The target is holo-[acyl-carrier-protein] synthase from Lactobacillales, the enzyme that attaches a phosphopantetheine arm to acyl carrier protein. The site is mostly helical, with nonpolar side chains (valine, phenylalanine, tryptophan) among charged and polar ones. All structures and binding effects described here come from prediction rather than experiment.

Target sequence: MILGHGVDVQSITAVAKVVERQARFPATILTTAEMALYDRKRGKHQNEFLTGRFSAKEAFSKAIGTGMSQGLGWHDLEIVTGESGEPVFVKYPNQEEIRVHVSISHSADTVFTSVILEREDER

Starting nanobody: QVQLVESGGGSVQAGGSLRLSCAASGNTVFPLQMGWFRQGPGKEREGVASIRSVNGRTYYTDSVKGRFTISQDNAKNTIYLQMNSLKPEDTAMYFCAGADGGSLNSLNPSKYEYWGRGTQVTVSS

In silico complex, binder last:
């Protein structure tokens, strides 16, 4: 059973401008583990990575339901890179009840993200 | 250090409108998250509306949806709260707040770092 679906569209240039004005922005959004991946990238790949993670967390926020999120912080969500290079949520609320699917796509200056929350089947 | 100054509070009849303004000063970058909070007598401070500066995404508490609108003017380092169809239960001290980070759902006052002094809004029946 799908519990929620969220999408987000974000400009890479807009995020890059925020980083230029506020150097702490990446650390605000990214967990320590995500920051390590970010730091290994250079140039436009850093901006793409940060924009993708920011957008995916926004999409998660939209997918979690109607009304307000329950005090969810940026660091309560963590996304790693899987063996095939795919993004995978590894930290999020209610992991015993929810499985998260994420897709991140890039075109020119735009990042598109989709997050689906699915009920976790227990035996 | 960011300083936030609210203006536009006052008294109005039920059904009326007010527009609150909050200017950020201190020669710093406009906070990444800005919001309006309110506190009635004997109540806890609650989130009303917030806006994320990077993408303009807005959040509203349910009781004000369709009546209140938050907006930003990045050139003036200012946010606004347009309050329409005011009700007596909207009576409260309204505070402007900002955060360099904040939460994903940005109506939690514990996630805000900078606070204004507040402006009183009183709605009479």
């Amino acid at each position: 059973m799908i519990l929620g679906h969220g999408v987000d569209v974000q400009s890479i240039t807009a995020v890059a401008k925020v980083v230029e004005r506020q150097a702490r922005f990446p650390a605000t959004i990214l967990t320590t583990a995500e920051m390590a991946l970010y730091d290994r990238k250079r140039g436009k790949h850093q901006n793409e990575f940060l924009t993708g993670r920011f957008s995916a967390k926004e999409a998660f926020s939209k997918a979690i339901g109607t009304g307000m999120s329950q005090g969810l912080g940026w660091h309560d969500l963590e996304i790693v890179t899987g063996e095939s290079g795919e993004p995978v949520f590894v930290k999020y609320p209610n992991q015993e009840e929810i499985r998260v699917h994420v897709s991140i796509s890039h075109s020119a200056d735009t990042v598109f993200t989709s997050v689906i929350l699915e009920r976790e089947d227990e035996r | 250090q960011v300083q936030l100054v609210e203006s536009g509070g006052g008294s109005v009849q039920a059904g009326g409108s007010l527009r609150l303004s909050c200017a950020a000063s201190g020669n710093t970058v406009f906070p990444l998250q800005m919001g309006w909070f309110r506190q009635g007598p004997g109540k806890e401070r609650e989130g009303v509306a917030s806006i994320r500066s990077v993408n303009g995404r807005t959040y509203y508490t349910d009781s004000v949806k369709g009546r209140f609108t938050i907006s930003q003017d990045n050139a003036k380092n200012t946010i606004y709260l347009q309050m329409n169809s005011l009700k007596p239960e909207d009576t409260a001290m309204y505070f402007c707040a900002g955060a360099d980070g904040g939460s994903l759902n940005s109506l939690n006052p514990s996630k805000y770092e900078y606070w204004g002094r507040g402006t009183q809004v009183t709605v009479s029946s």

Residues are numbered sequentially along each chain, not by an antibody scheme. The nanobody begins without a reliable pose, and each variant is compared with the working design, the best so far.

What does L104M, in CDR3, do? It is predicted to stabilize the complex and gives the first working design with a defined pose. M104 rests against target K57, L72, G73, W74 and L77, and forms a backbone hydrogen bond with L72. Unbranched, flexible methionine may fit this spot more easily than leucine.

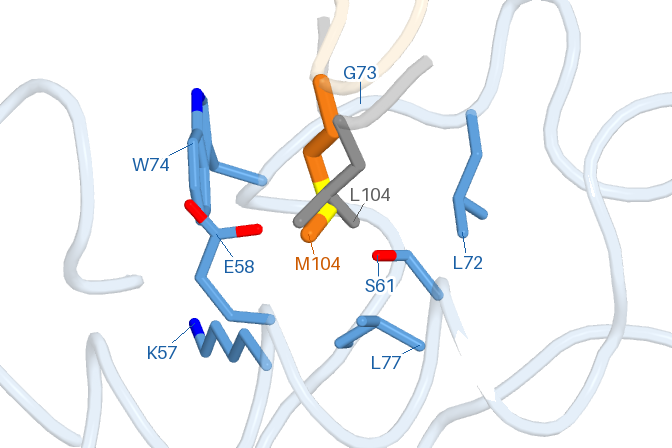
L104M near target K57, L72 and W74, with the old side chain gray, the new one orange and target residues blue. In every panel, a dashed line is a polar contact in that particular model; some don't hold up in repeat predictions, and the text doesn't count them.

What happens with G102L+M104L, both in CDR3? Predicted binding is reduced, and M104 stays. Binder G102 only grazes target L72, G73 and W74, but with both replacements the model cannot place the nanobody reliably. This echoes the start, which also has L104, though L102 may contribute.

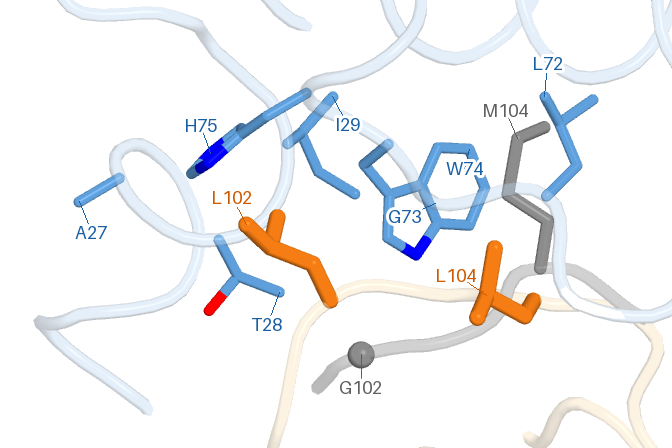
G102L+M104L laid onto the earlier pose, near target L72, G73 and W74.

How does V29D+K111D, in CDR1 and CDR3, fare? It comes out ahead in the prediction, and both replacements are kept. Binder V29 brushes target R21 and Q22, whereas D29 packs against Q22. Position 111 makes no lasting contact either way. Added negative charge may suit a site bearing arginines, but the two effects cannot be separated.

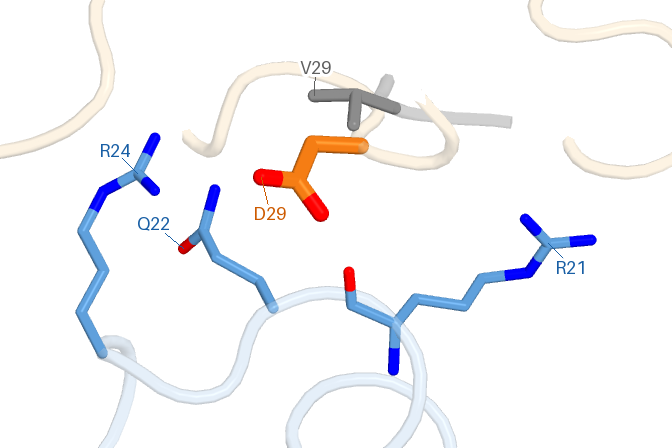
V29D beside target R21, Q22 and R24.

And G102L by itself? The modelled interaction gets weaker, so glycine remains. Binder G102 forms a backbone-to-backbone hydrogen bond with target W74. L102 also bonds to W74 through its backbone and adds packing on target F54 and W74. These contacts do not explain the loss; perhaps the loop benefits from glycine's flexibility here.

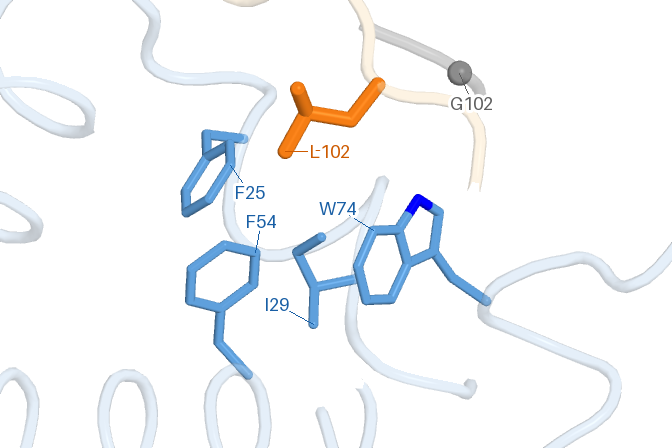
G102L near target F25, F54 and W74, with the old binder laid onto the new pose.

What about D29N+N55D+R57K+L107V, spanning all three CDRs? This variant is predicted to bind more weakly and is dropped. In CDR2, N55 packs on target F54 and hydrogen-bonds to E58, while D55 hardly reaches the target. K57 keeps the binder's salt bridge to E58 but loses arginine's contacts with S61 and K62, and binder R52 loses its packing too. N29 gains a bond to the target R21 backbone, and position 107 stays marginal. The thinner CDR2 contacts plausibly outweigh the gains.

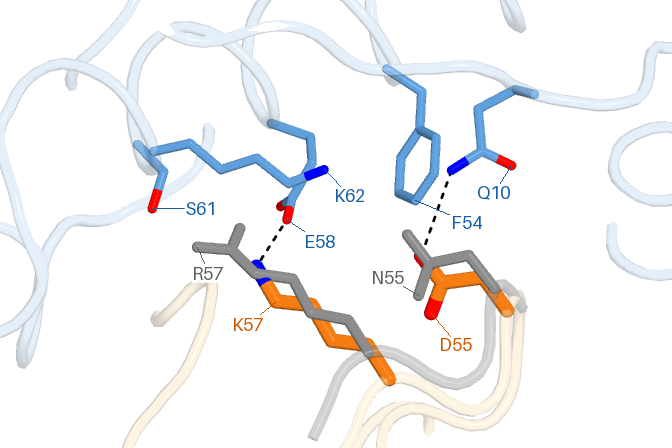
N55D and R57K near target F54, E58, S61 and K62.

Does G101T+G102L change the picture in CDR3? The pair is predicted to destabilize the complex, and neither is kept. Binder T101, like glycine, only skims target T28. L102 packs on W74 and retains a backbone bond to it, while binder R52 leaves target F54. Since G102L alone also falls behind in the prediction, threonine need not be responsible.

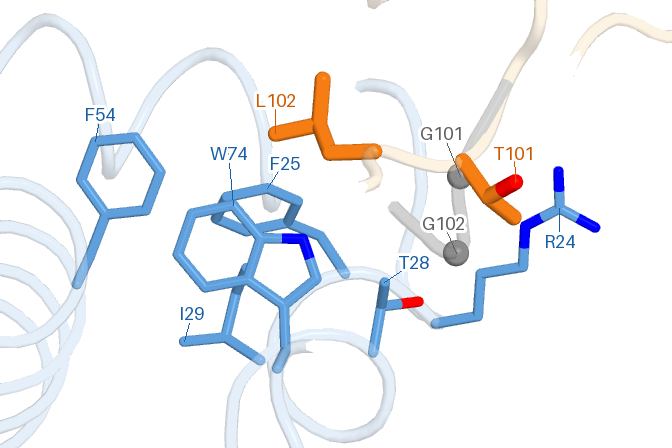
G101T+G102L near target T28, F54 and W74, with the old binder laid onto the new pose.

Where does T28S+G102N+N105Y+L107F, in CDR1 and CDR3, lead? Predicted binding is improved, and all four enter the working design. N102 preserves the backbone bond with target W74, packs on G73 and H75, and adds hydrogen bonds to the W74 and H75 backbone. Y105 trades asparagine's bond to S69 for broader packing on T66, S69 and Q70. Binder S28 remains peripheral and F107 has no stable contact, so positions 102 and 105 are the likelier contributors, although neither is isolated.

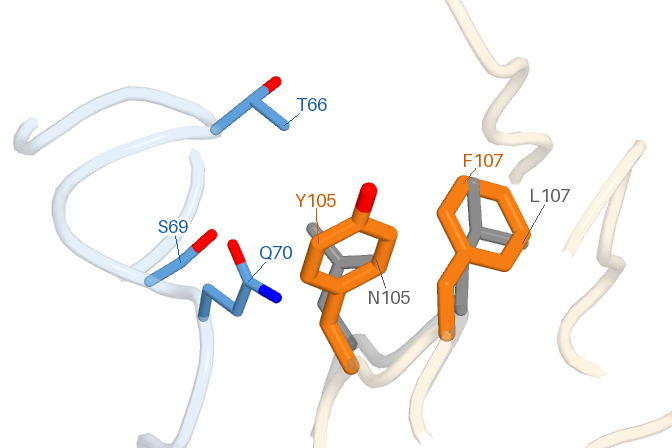
N105Y and L107F near target T66, S69 and Q70.

What follows from S28Y+R57E, in CDR1 and CDR2? The modelled interaction gets much weaker, and the variant is discarded. Binder R57 forms a salt bridge and a hydrogen bond with target E58, bonds to S61 and packs on K62. E57 retains only a salt bridge to K62, and Y28 loses serine's faint contact with R21. Placing an acid near E58 while dismantling that network is the likely cost.

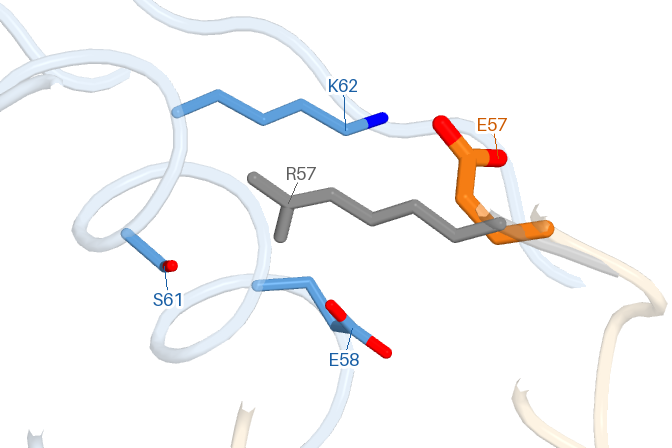
R57E near target E58, S61 and K62.

How does the binder respond to V54F in CDR2? It comes out behind in the prediction, so valine stays. Binder V54 packs on target V18, F25 and F54, but the phenylalanine misses F25. Binder R52 also loses its packing on target F54 and E58, and R57 its bond to the E58 backbone. In this setting, the larger ring seems to disturb its neighbours.

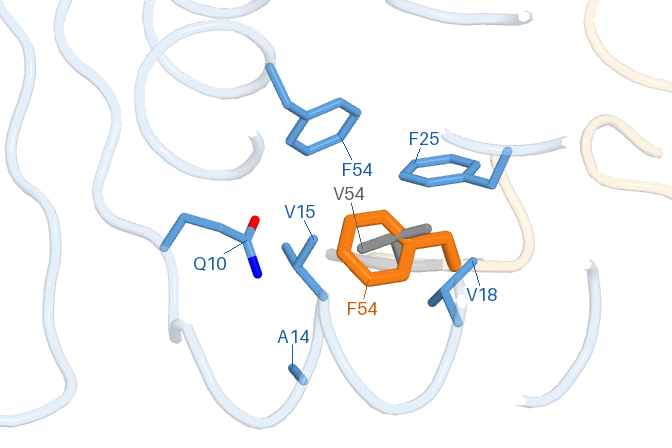
Binder V54F among target V18, F25 and F54.

What is the effect of L32Y+Y105Q, in CDR1 and CDR3? Predicted binding is reduced, and the working design stands. Binder L32 lies against target F25 and W74, whereas Y32 exchanges W74 for T28. Q105 merely brushes the stretch from S69 to L72, giving up tyrosine's broad packing. Either loss could matter.

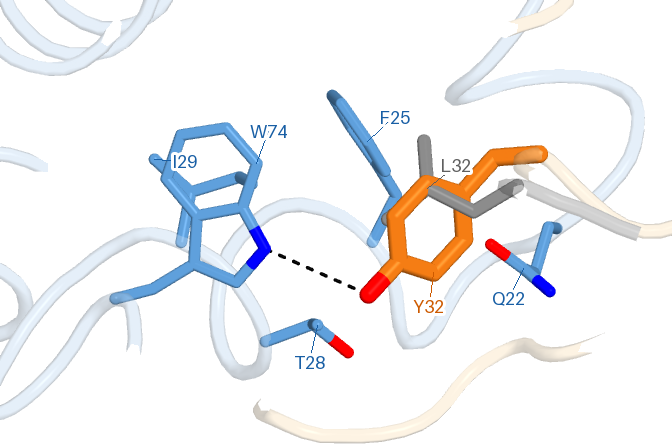
L32Y near target F25, T28 and W74.

What does V54F+N102L do, across CDR2 and CDR3? It is predicted to bind more tightly and becomes the working design. The pose shifts, with binder F54 now covering target A14, V18 and F54. L102 gives up asparagine's G73 and H75 contacts to pack on target F25, F54 and W74, still bonding to W74 through its backbone. Binder L32 reaches V18, N55 bonds to Q10, and F30 moves its backbone bond from Q22 to R21, while R52 loses packing.

Both side chains fare worse in earlier predictions, so they may work jointly here, with L102 covering the F25 surface that binder V54 vacates. N102L is not tested alone, however.

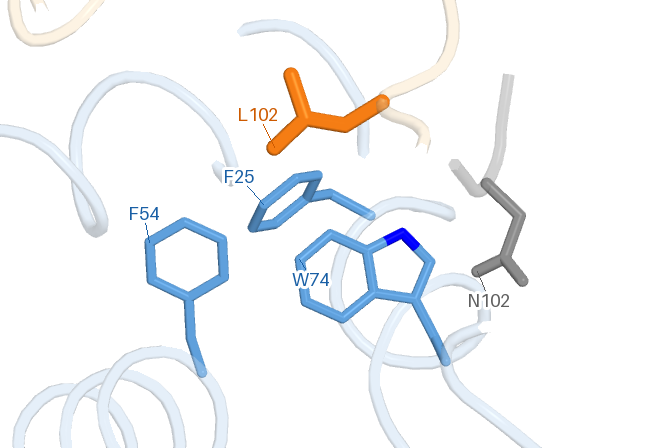
N102L near target F25, F54 and W74, with the old binder laid onto the new pose.

How about L32G+N55E, in CDR1 and CDR2? This pair is predicted to destabilize the complex severely and is set aside. Binder L32 packs on target V18, Q22 and F25, and N55 bonds to Q10; the variant has no dependable pose at all. Glycine removes a nonpolar anchor and glutamate brings negative charge near target E58, so either could be the cause.

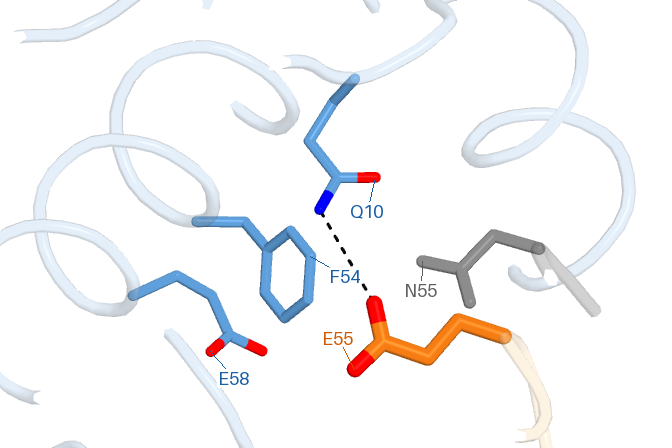
N55E near target Q10, F54 and E58.

What comes of L32I+Y59R, in the same two loops? The modelled interaction gets weaker, and neither replacement is adopted. Binder I32 only grazes target V18, R21 and Q22, losing F25. R59 turns tyrosine's hydrogen bond with target E58 into a salt bridge. Isoleucine branches closer to the backbone and may fit less well than leucine, a loss the new charge pair apparently does not offset.

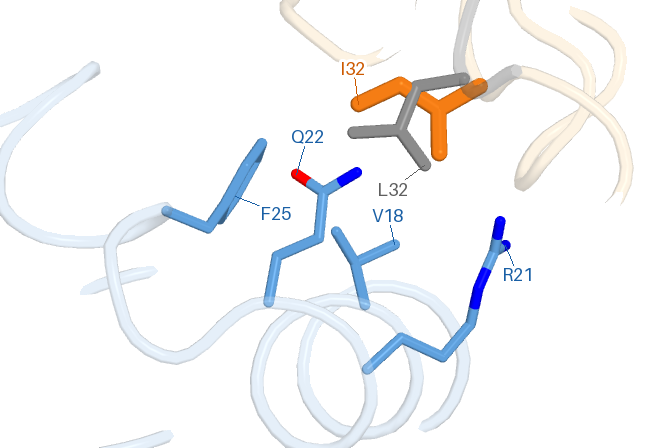
L32I near target V18, R21, Q22 and F25.

How does D100E+G101T in CDR3 compare? It comes out ahead in the prediction, and both are carried forward. E100 keeps aspartate's backbone bond to target Q22, adds another bond to Q22 and forms a salt bridge with R21, which binder D29 relinquishes. T101 hydrogen-bonds to R24, where glycine has no lasting contact. Glutamate's extra reach and threonine's hydroxyl both appear to suit this polar edge.

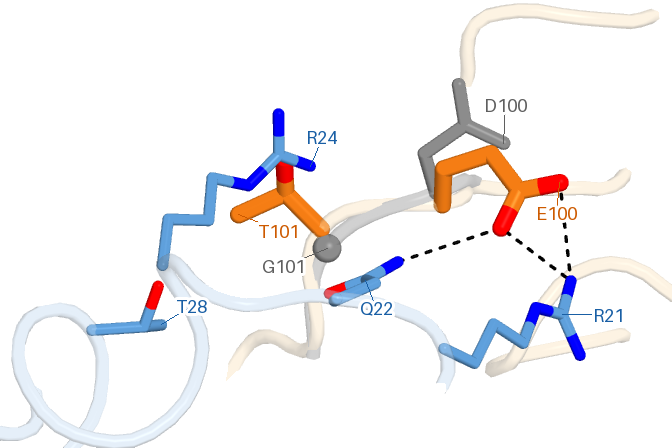
D100E+G101T near target R21, Q22 and R24.

What does F30S do in CDR1? Predicted binding is essentially unchanged, and F30 is retained. Both residues bond to target R21 through their own backbone, which probably explains why the side chain matters little.

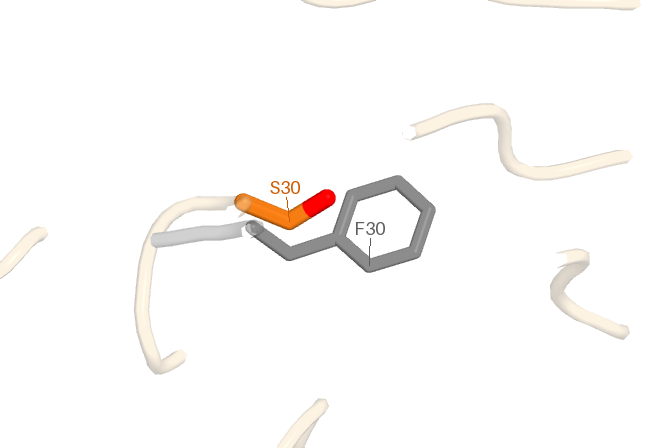
F30S, with no target residue close enough to be drawn.

The best design overall is the working design completed by D100E+G101T. Relative to the start it carries T28S+V29D+V54F+D100E+G101T+G102L+L104M+N105Y+L107F+K111D, and it is predicted to bind far more tightly, with a confidently modelled interface.

Final nanobody: QVQLVESGGGSVQAGGSLRLSCAASGNSDFPLQMGWFRQGPGKEREGVASIRSFNGRTYYTDSVKGRFTISQDNAKNTIYLQMNSLKPEDTAMYFCAGAETLSMYSFNPSDYEYWGRGTQVTVSS

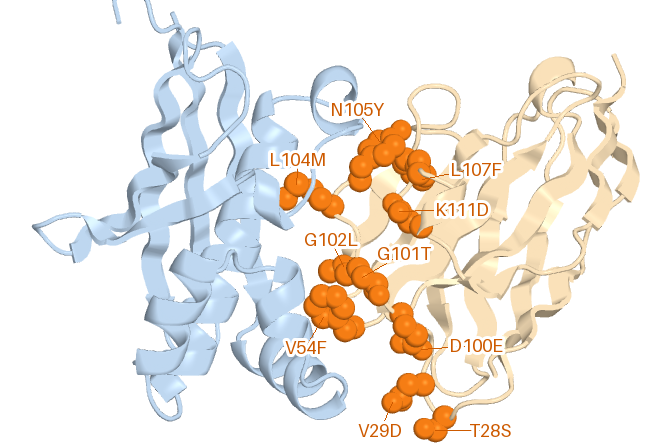
The whole final complex, with the target pale blue, the binder pale orange and side chains that differ from the start as orange spheres.

For this target, the predictions favor a nonpolar centre with a polar rim. Binder L32, F54 and L102 cover the patch formed by target A14, V18, F25, F54 and W74, though the latter two replacements are favored only when introduced together. M104, the one replacement to bring a predicted gain alone, lies against target K57, S61, L72 to W74 and L77, and the Y105 ring covers S69 and Q70.

At the rim, the predictions favor an acid at binder 100 and a hydroxyl at 101, facing target R21, Q22 and R24. In CDR2, neutral N55 bonds to target Q10, R52 and Y59 engage E58, and R57 ends up at D8 and the V9 backbone, despite the like charge of nearby K62. Binder position 30 tolerates a much smaller side chain.

The modelled results argue against acids at binder 55 or 57, replacing L32, restoring leucine at 104 and giving up Y105, although most of this evidence comes from combined replacements. They also caution against adding bulk at 54 or 102 without considering the other position.